Q: The target is the DUF448 domain-containing protein from Arsenicicoccus cauae: MGQSGPATTASSSAPGPSRTCVGCRGVGDRAALLRVVAEPDERGSLHVVPDPRRRRAGRGAWLHPDPACLDLAVRRKAFGRALRAEVTTDVAALRAWVESEHDRS

The starting minibinder is: SPMLRRLEKFKRENPNVTRKELKEYIKEVKKELAREQKIGDKMWKNAIEKGESMEDVEDQDDVVTNVDIYVNMLKEELQ

Predicted complex (target, then binder):
């Protein structure tokens, strides 16, 4: 009954720039999406890491902070294409962050 | 999603598209993807060299992401 009831025009007027989640392919406010970047480990292997404060250097991609969206992005191999980088398939650190954030919402 | 709407428009306008024709269309959209990537790479290089805000680069990266999504939606139609 709430915001999805009678046709209202207000639901699409969120302020600020929009970004596309690489997982679900849906559009969200940049402010509500998690930025992720490729970052080398000690051996030089690139991993996808969360950048919730938007301070990490490099090209970024955007993801709903939701385990379902992370699963979709992994399955679709979306991070490498979006980040223009050969990233490992190991997203354990990103998953731990996303699961922690999701549980607090 | 904008790319879902783009896909539905394509399907409505091309209800009898053959598999061969769809493969050729995917090749054309991949050319669009390559053009948008090149624009984004130039913007990235300029932003780094001049120390400018990355916001315009992020906007262009989102354009690239959407075209890549569309390519993959079309490939799923071949499945």
């Amino acid at each position: 009954m709430g915001q999805s009831g009678p046709a209202t025009t207000a639901s699409s007027s969120a302020p600020g720039p929009s970004r596309t989640c690489v997982g679900c392919r849906g559009v969200g406010d940049r402010a509500a999406l998690l930025r992720v970047v490729a970052e080398p480990d000690e051996r030089g292997s690139l991993h996808v890491v969360p950048d919730p404060r938007r301070r990490r250097a490099g090209r970024g991609a955007w993801l709903h902070p939701d385990p379902a969206c992370l699963d979709l992005a992994v399955r679709r191999k979306a991070f490498g294409r979006a980040l223009r980088a050969e990233v490992t398939t190991d997203v354990a650190a990103l998953r731990a962050w996303v699961e922690s954030e999701h549980d607090r919402s | 999603s904008p790319m879902l709407r783009r896909l539905e428009k394509f399907k409505r306008e091309n209800p009898n598209v053959t598999r061969k024709e769809l493969k050729e269309y995917i090749k054309e959209v991949k050319k669009e993807l390559a053009r948008e990537q090149k624009i984004g790479d130039k913007m990235w290089k300029n932003a780094i060299e001049k120390g400018e805000s990355m916001e315009d680069v992020e906007d262009q990266d989102d354009v690239v992401t959407n075209v890549d999504i569309y390519v993959n939606m079309l490939k799923e139609e071949l499945q």

A: Every structure and binding effect here is a prediction, and none of these binders has been made or tested.

Q: Would D41T in the binder be expected to tighten or loosen its grip on the target?

A: Loosen it greatly. D41, in the binder's second helix, forms salt bridges with the target's loop residues R59 and R84. Threonine is neutral and cannot replace that charge pairing, which may explain why the variant has no reliable predicted placement. The starting sequence remains the working design.

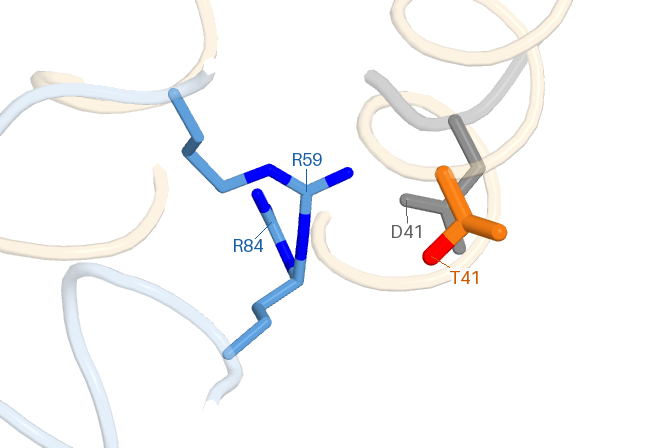
D41T beside target R59 and R84, with the old side chain gray, the new one orange and target residues blue. Only one of the repeated predictions is pictured each time, with dashes for its possible hydrogen bonds; the text goes by what most predictions agree on, which may be fewer bonds.

Q: After D62E, is the binder predicted to attach better than before?

A: Yes, it attaches better in the model. D62, in the third helix, packs against target R19 and hydrogen-bonds to T20, including its backbone. Glutamate keeps all this and also packs against T20, although binder P2 loses touch with target V27. The extra methylene probably lets the acid fit this strand more snugly. D62E enters the working design.

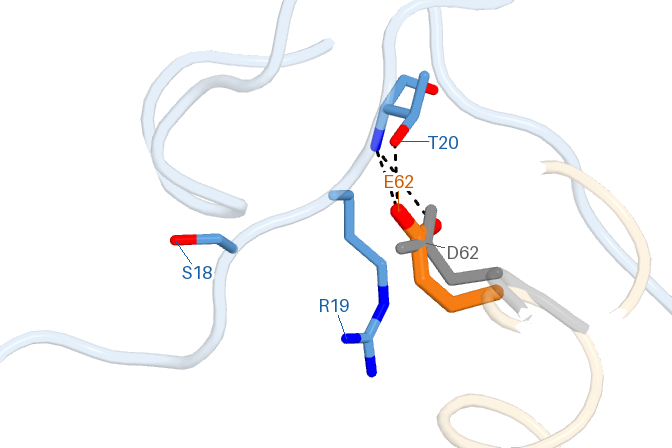
D62E with target S18, R19 and T20.

Q: Does the E62P variant lose predicted affinity?

A: Yes, a great deal. Proline gives up the contacts with target R19 and T20, and the binder shifts. Its E58 leaves target R30 for R35 and W62, while its E55 settles against R30. Proline lacks glutamate's hydrogen-bonding side chain and tends to disrupt helices, and either could contribute. E62 stays.

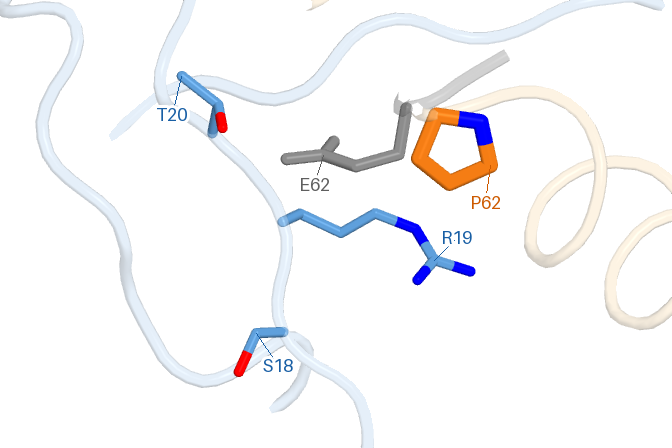
E62P with target S18, R19 and T20.

Q: True or false: D68N/E76D strengthens predicted binding.

A: False; it gets much weaker, and the model finds no dependable docking position. In the working design's third helix, D68 forms a salt bridge with target R81, and E76 pairs with target R25 and R76. One mutation removes a charge and the other shortens an acid's reach. Either could be responsible, and neither is kept.

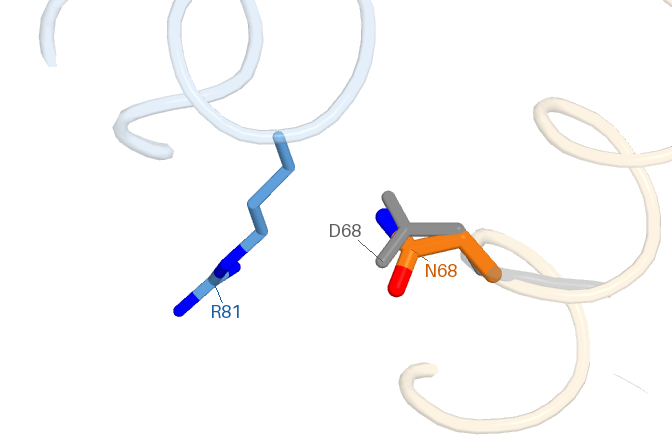
D68N with target R81.

Q: Would D59E/D68N tighten or loosen the modelled grip?

A: Loosen it sharply, again leaving the binder's placement uncertain. Binder D59 normally pairs with target R19, and glutamate keeps the charge but changes its reach. D68N recurs here, so losing the charge opposite R81 is a plausible common cause, though it is never tried alone. The working design is unchanged.

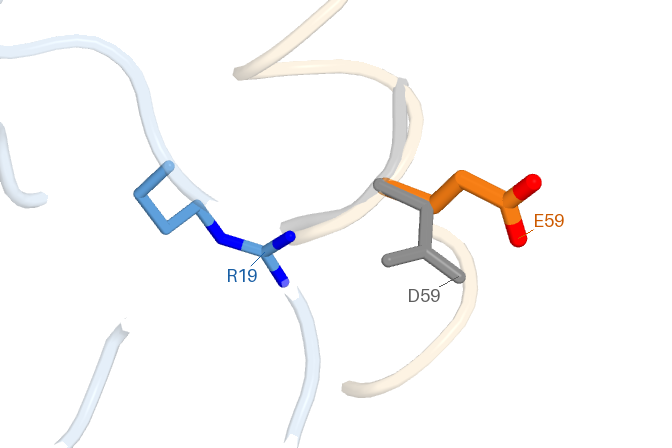
D59E with target R19, the variant laid onto the earlier design's pose.

Q: With D61W/M73D, is the binder expected to attach better?

A: No, it attaches less well in the prediction. Tryptophan at 61 lies against target G58 and R59 but forfeits aspartate's salt bridge to R59. Aspartate at 73 trades methionine's packing on target R25 for a salt bridge.

Elsewhere, binder D41 and W44 lose their hold on R59, and E58 loses R19. New links from binder Q37 to target R84 and from E58 to R35 apparently do not compensate. The disturbance around R59 may matter, but the mutations' effects cannot be separated. Both are dropped.

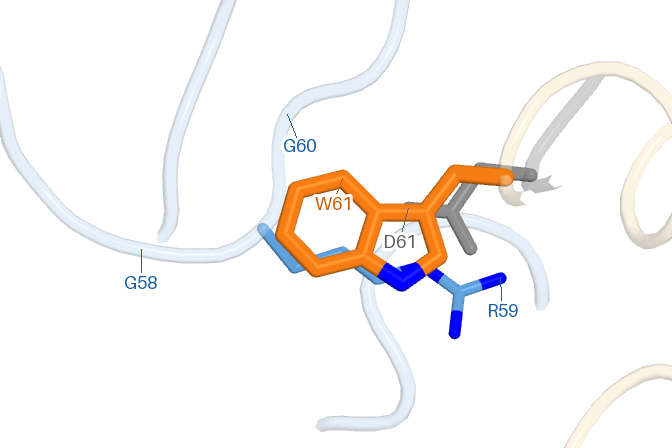
D61W with target G58, R59 and G60.

Q: Does the M73Y variant lose affinity in the model?

A: Yes, predicted affinity falls. Tyrosine packs against target R25 as methionine does, and binder T65 gains contact with target T20, so the contacts do not explain the loss. Flexible methionine may simply fit the arginine better, and it stays.

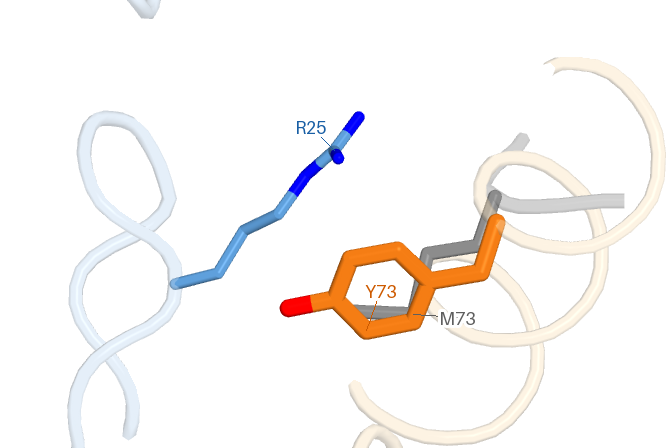
M73Y with target R25.

Q: True or false: N72D strengthens computed binding.

A: False; it is essentially unchanged. N72, in the third helix, only grazes target R25 and R81. Aspartate forms salt bridges with both, and binder P2 returns to target V27. Since binder E76 and D68 already pair with those arginines, another acid may add little. The working design keeps N72.

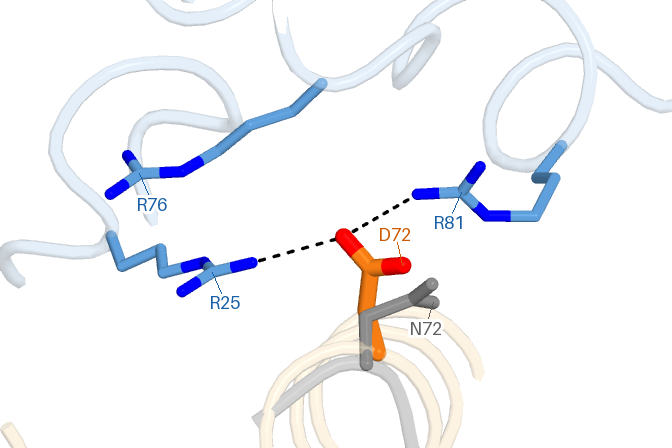
N72D with target R25, R76 and R81.

Q: Is E62W/D68E predicted to tighten or loosen the grip?

A: Loosen it greatly, with no trustworthy bound arrangement. Bulky tryptophan replaces the glutamate that hydrogen-bonds to target T20, and the acid facing target R81 grows longer. A poor fit at either site is possible, and the pair is set aside.

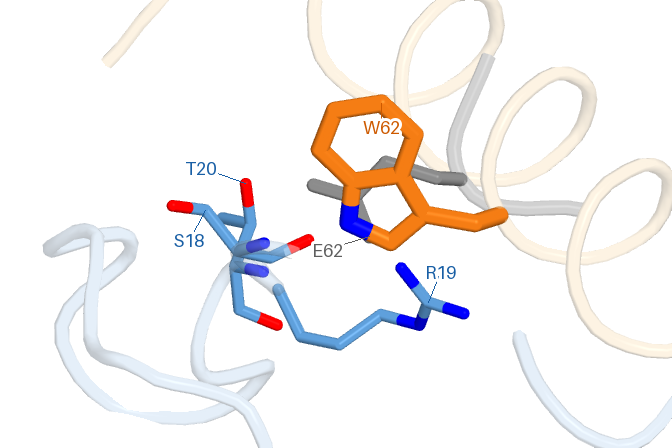
E62W with target S18, R19 and T20.

Q: After D41F, does the modelled binder attach better?

A: No, far less well in the prediction. Phenylalanine makes no lasting contact with the target, so the salt bridges to R59 and R84 vanish. Nearby binder W44 also comes away from target G58 and R59. Together with D41T, this suggests that the aspartate anchors the second helix, so D41 stays.

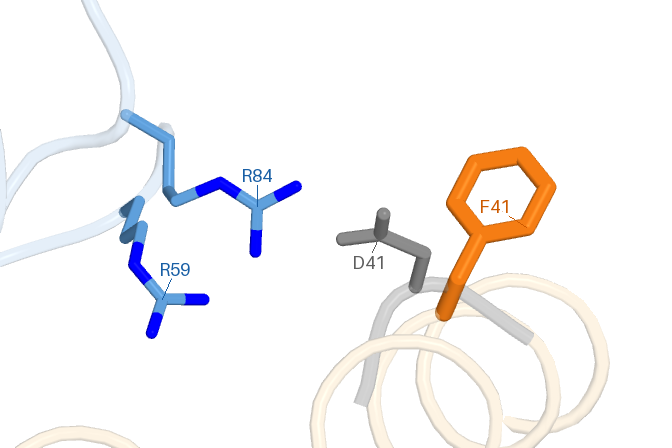
D41F with target R59 and R84.

Q: Does the T65R variant lose computed affinity?

A: Yes, and the loss is large. T65, in the third helix, only brushes target V22. Arginine packs against V22 and hydrogen-bonds to the backbone of target G60, so the contacts alone do not account for the drop. A long, positive side chain may be costly against such an arginine-rich surface. It is not kept.

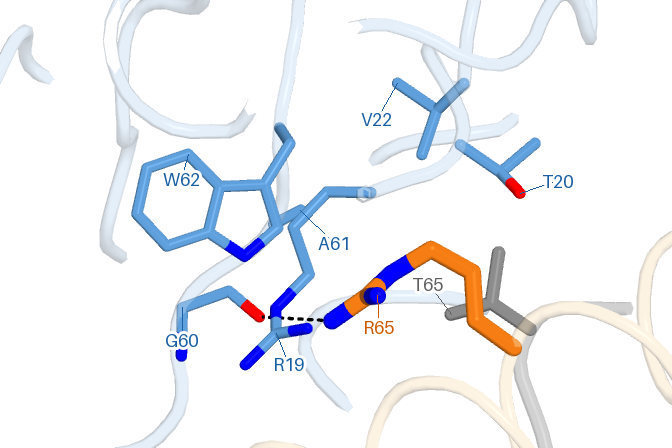
T65R with target R19, T20, V22, G60, A61 and W62.

Q: True or false: T65V/N72Q strengthens predicted binding.

A: True, predicted binding improves. Both original residues make only glancing contact. Valine, about threonine's size but nonpolar, packs against target A82, while the longer glutamine lies against target R81. Binder P2 also regains target V27. Closer packing on this target helix is a plausible reason, though neither mutation can be credited alone. Both join D62E in the working design.

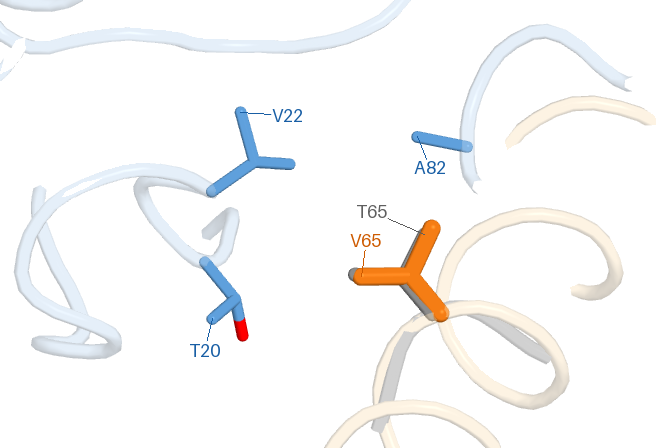
T65V with target T20, V22 and A82.

Q: Would N66Q be expected to tighten or loosen the grip?

A: Neither, likely. Both amides hydrogen-bond to target T20 from the third helix. Binder V65 moves from target A82 to T20, and P2 loses V27, with little net effect. The site seems to accept either length, and N66 remains.

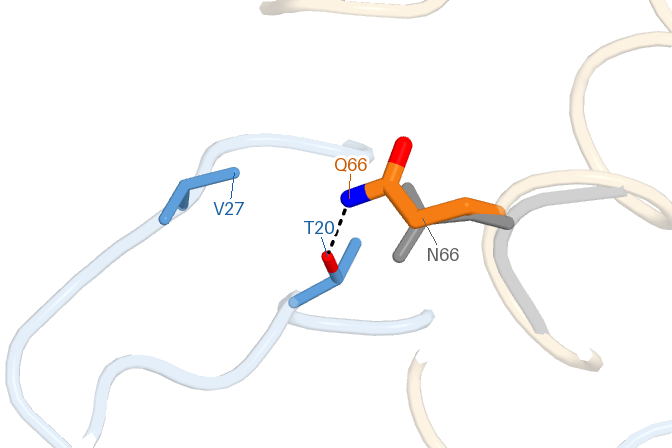
N66Q with target T20 and V27.

Q: With E58D/I69F, is the binder predicted to attach better?

A: No, it attaches far less well in the model. Binder E58 forms salt bridges with target R19 and R30, whereas the shorter aspartate scarcely reaches R19. I69 packs against target R25; phenylalanine extends that contact to T20 and V22, but binder M73 loses its place on R25. Lost charge pairing, crowding or both could be the cause. Neither mutation is carried forward.

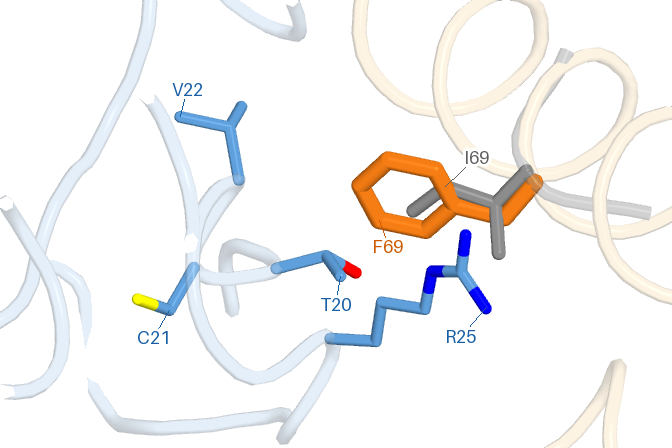
I69F with target T20, C21, V22 and R25.

Q: Does the D56P variant lose predicted affinity?

A: Yes, heavily, and the model cannot place the binder with confidence. D56 has no persistent target contact, so the effect is probably indirect. Proline may distort the third helix just ahead of the binder's contact residues E58, D59, D61 and E62. D56 stays.

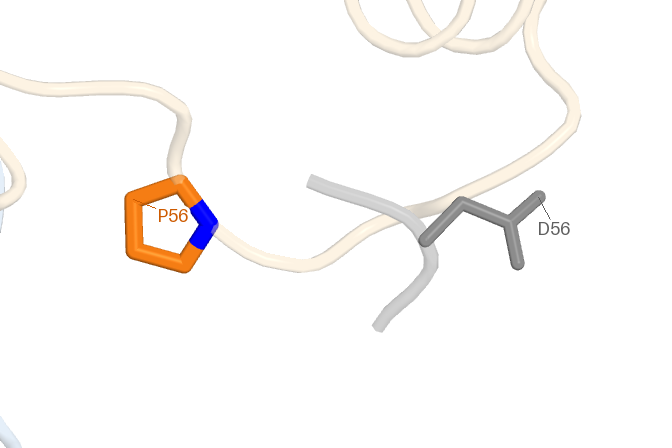
D56P laid onto the earlier design's pose, with no target residue close enough to be drawn.

Q: True or false: G40Q/E62N strengthens modelled binding.

A: False; it stays about the same. G40, in the second helix, hardly meets target R59, while glutamine packs against it and hydrogen-bonds to target R84. Asparagine at 62 keeps the packing on target R19 and the bond to T20's backbone, but loses glutamate's other T20 contacts.

Binder W44 gains target A57, binder E58 gains target R35 and W62, and binder D61 loses its salt bridge to R59. Gains and losses may cancel, so E62N cannot be assumed harmless alone. The working design is unchanged.

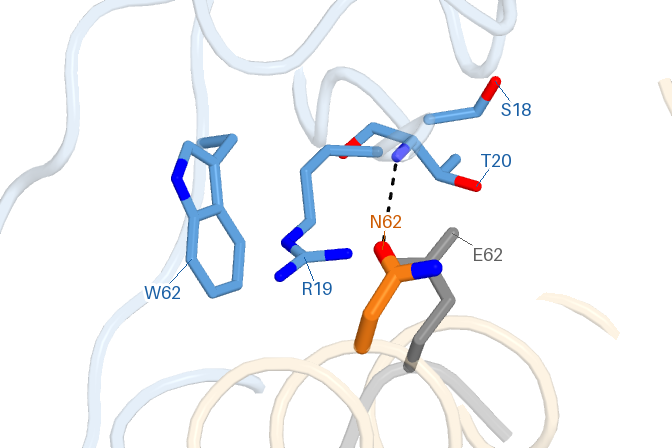
E62N with target S18, R19, T20 and W62.

Q: Would E62R tighten or loosen the predicted grip?

A: Loosen it greatly. Arginine still packs against target R19 and forms a hydrogen bond to S18, but it abandons T20 and puts a positive charge beside R19. Both changes probably hurt, and E62 is retained.

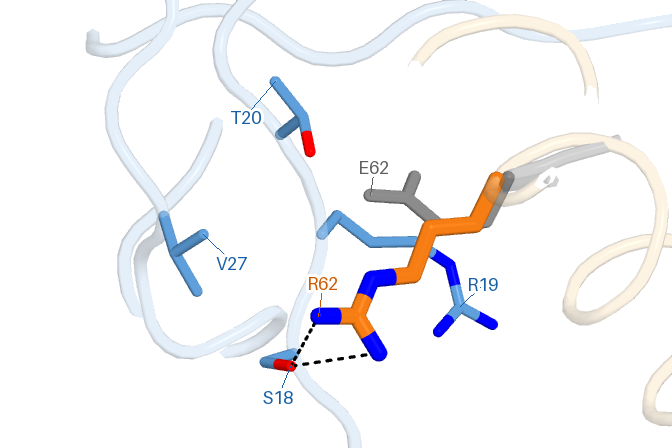
E62R with target S18, R19 and T20.

Q: Which design comes out best overall?

A: The working design carrying D62E/T65V/N72Q, which has a confidently modelled interface and is predicted to bind far better than the start: SPMLRRLEKFKRENPNVTRKELKEYIKEVKKELAREQKIGDKMWKNAIEKGESMEDVEDQDEVVVNVDIYVQMLKEELQ

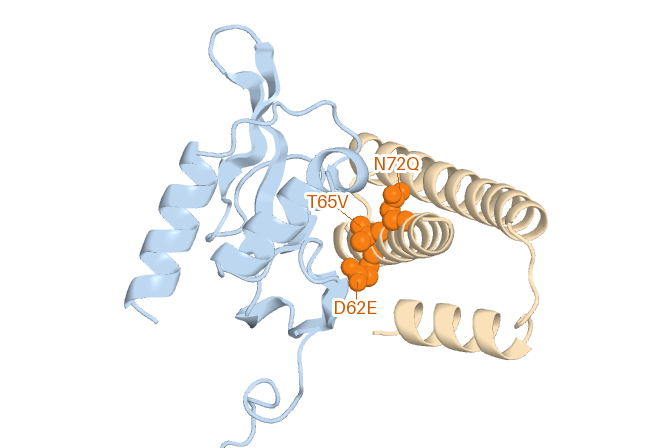
The final complex, with the target pale blue, the binder pale orange and the side chains that differ from the start as orange spheres.

Q: What does this target want from a binder?

A: The predictions favor acids placed to meet its arginines. Binder D41 pairs with target R59 and R84, E58 with R19 and R30, D59 with R19, D61 with R59, D68 with R81, and E76 with R25. The evidence is clearest for D41, since the others change only in combination.

At the target's R19–T20 strand, the models favor a compact hydrogen-bond acceptor at binder position 62 that reaches T20's backbone, with glutamate preferred over aspartate. Either amide serves at 66.

Packing completes the predicted interface: binder W44 on target G58 and R59, Q37 on R84, I69 and M73 on R25, and P2 on V27. Small, nonpolar V65 on A82 and neutral Q72 on R81 are favored as a pair.

The predictions argue against removing the acid at 41, putting proline at 56 or 62, putting arginine at 62 or 65, or using tyrosine at 73. Large aromatics at 61, 62 and 69 are also suspect, though each appears only alongside another mutation. An added salt bridge or broader contact does not by itself improve predicted binding, so the models favor filling gaps modestly while keeping the existing charge pairs and the bond to T20's backbone.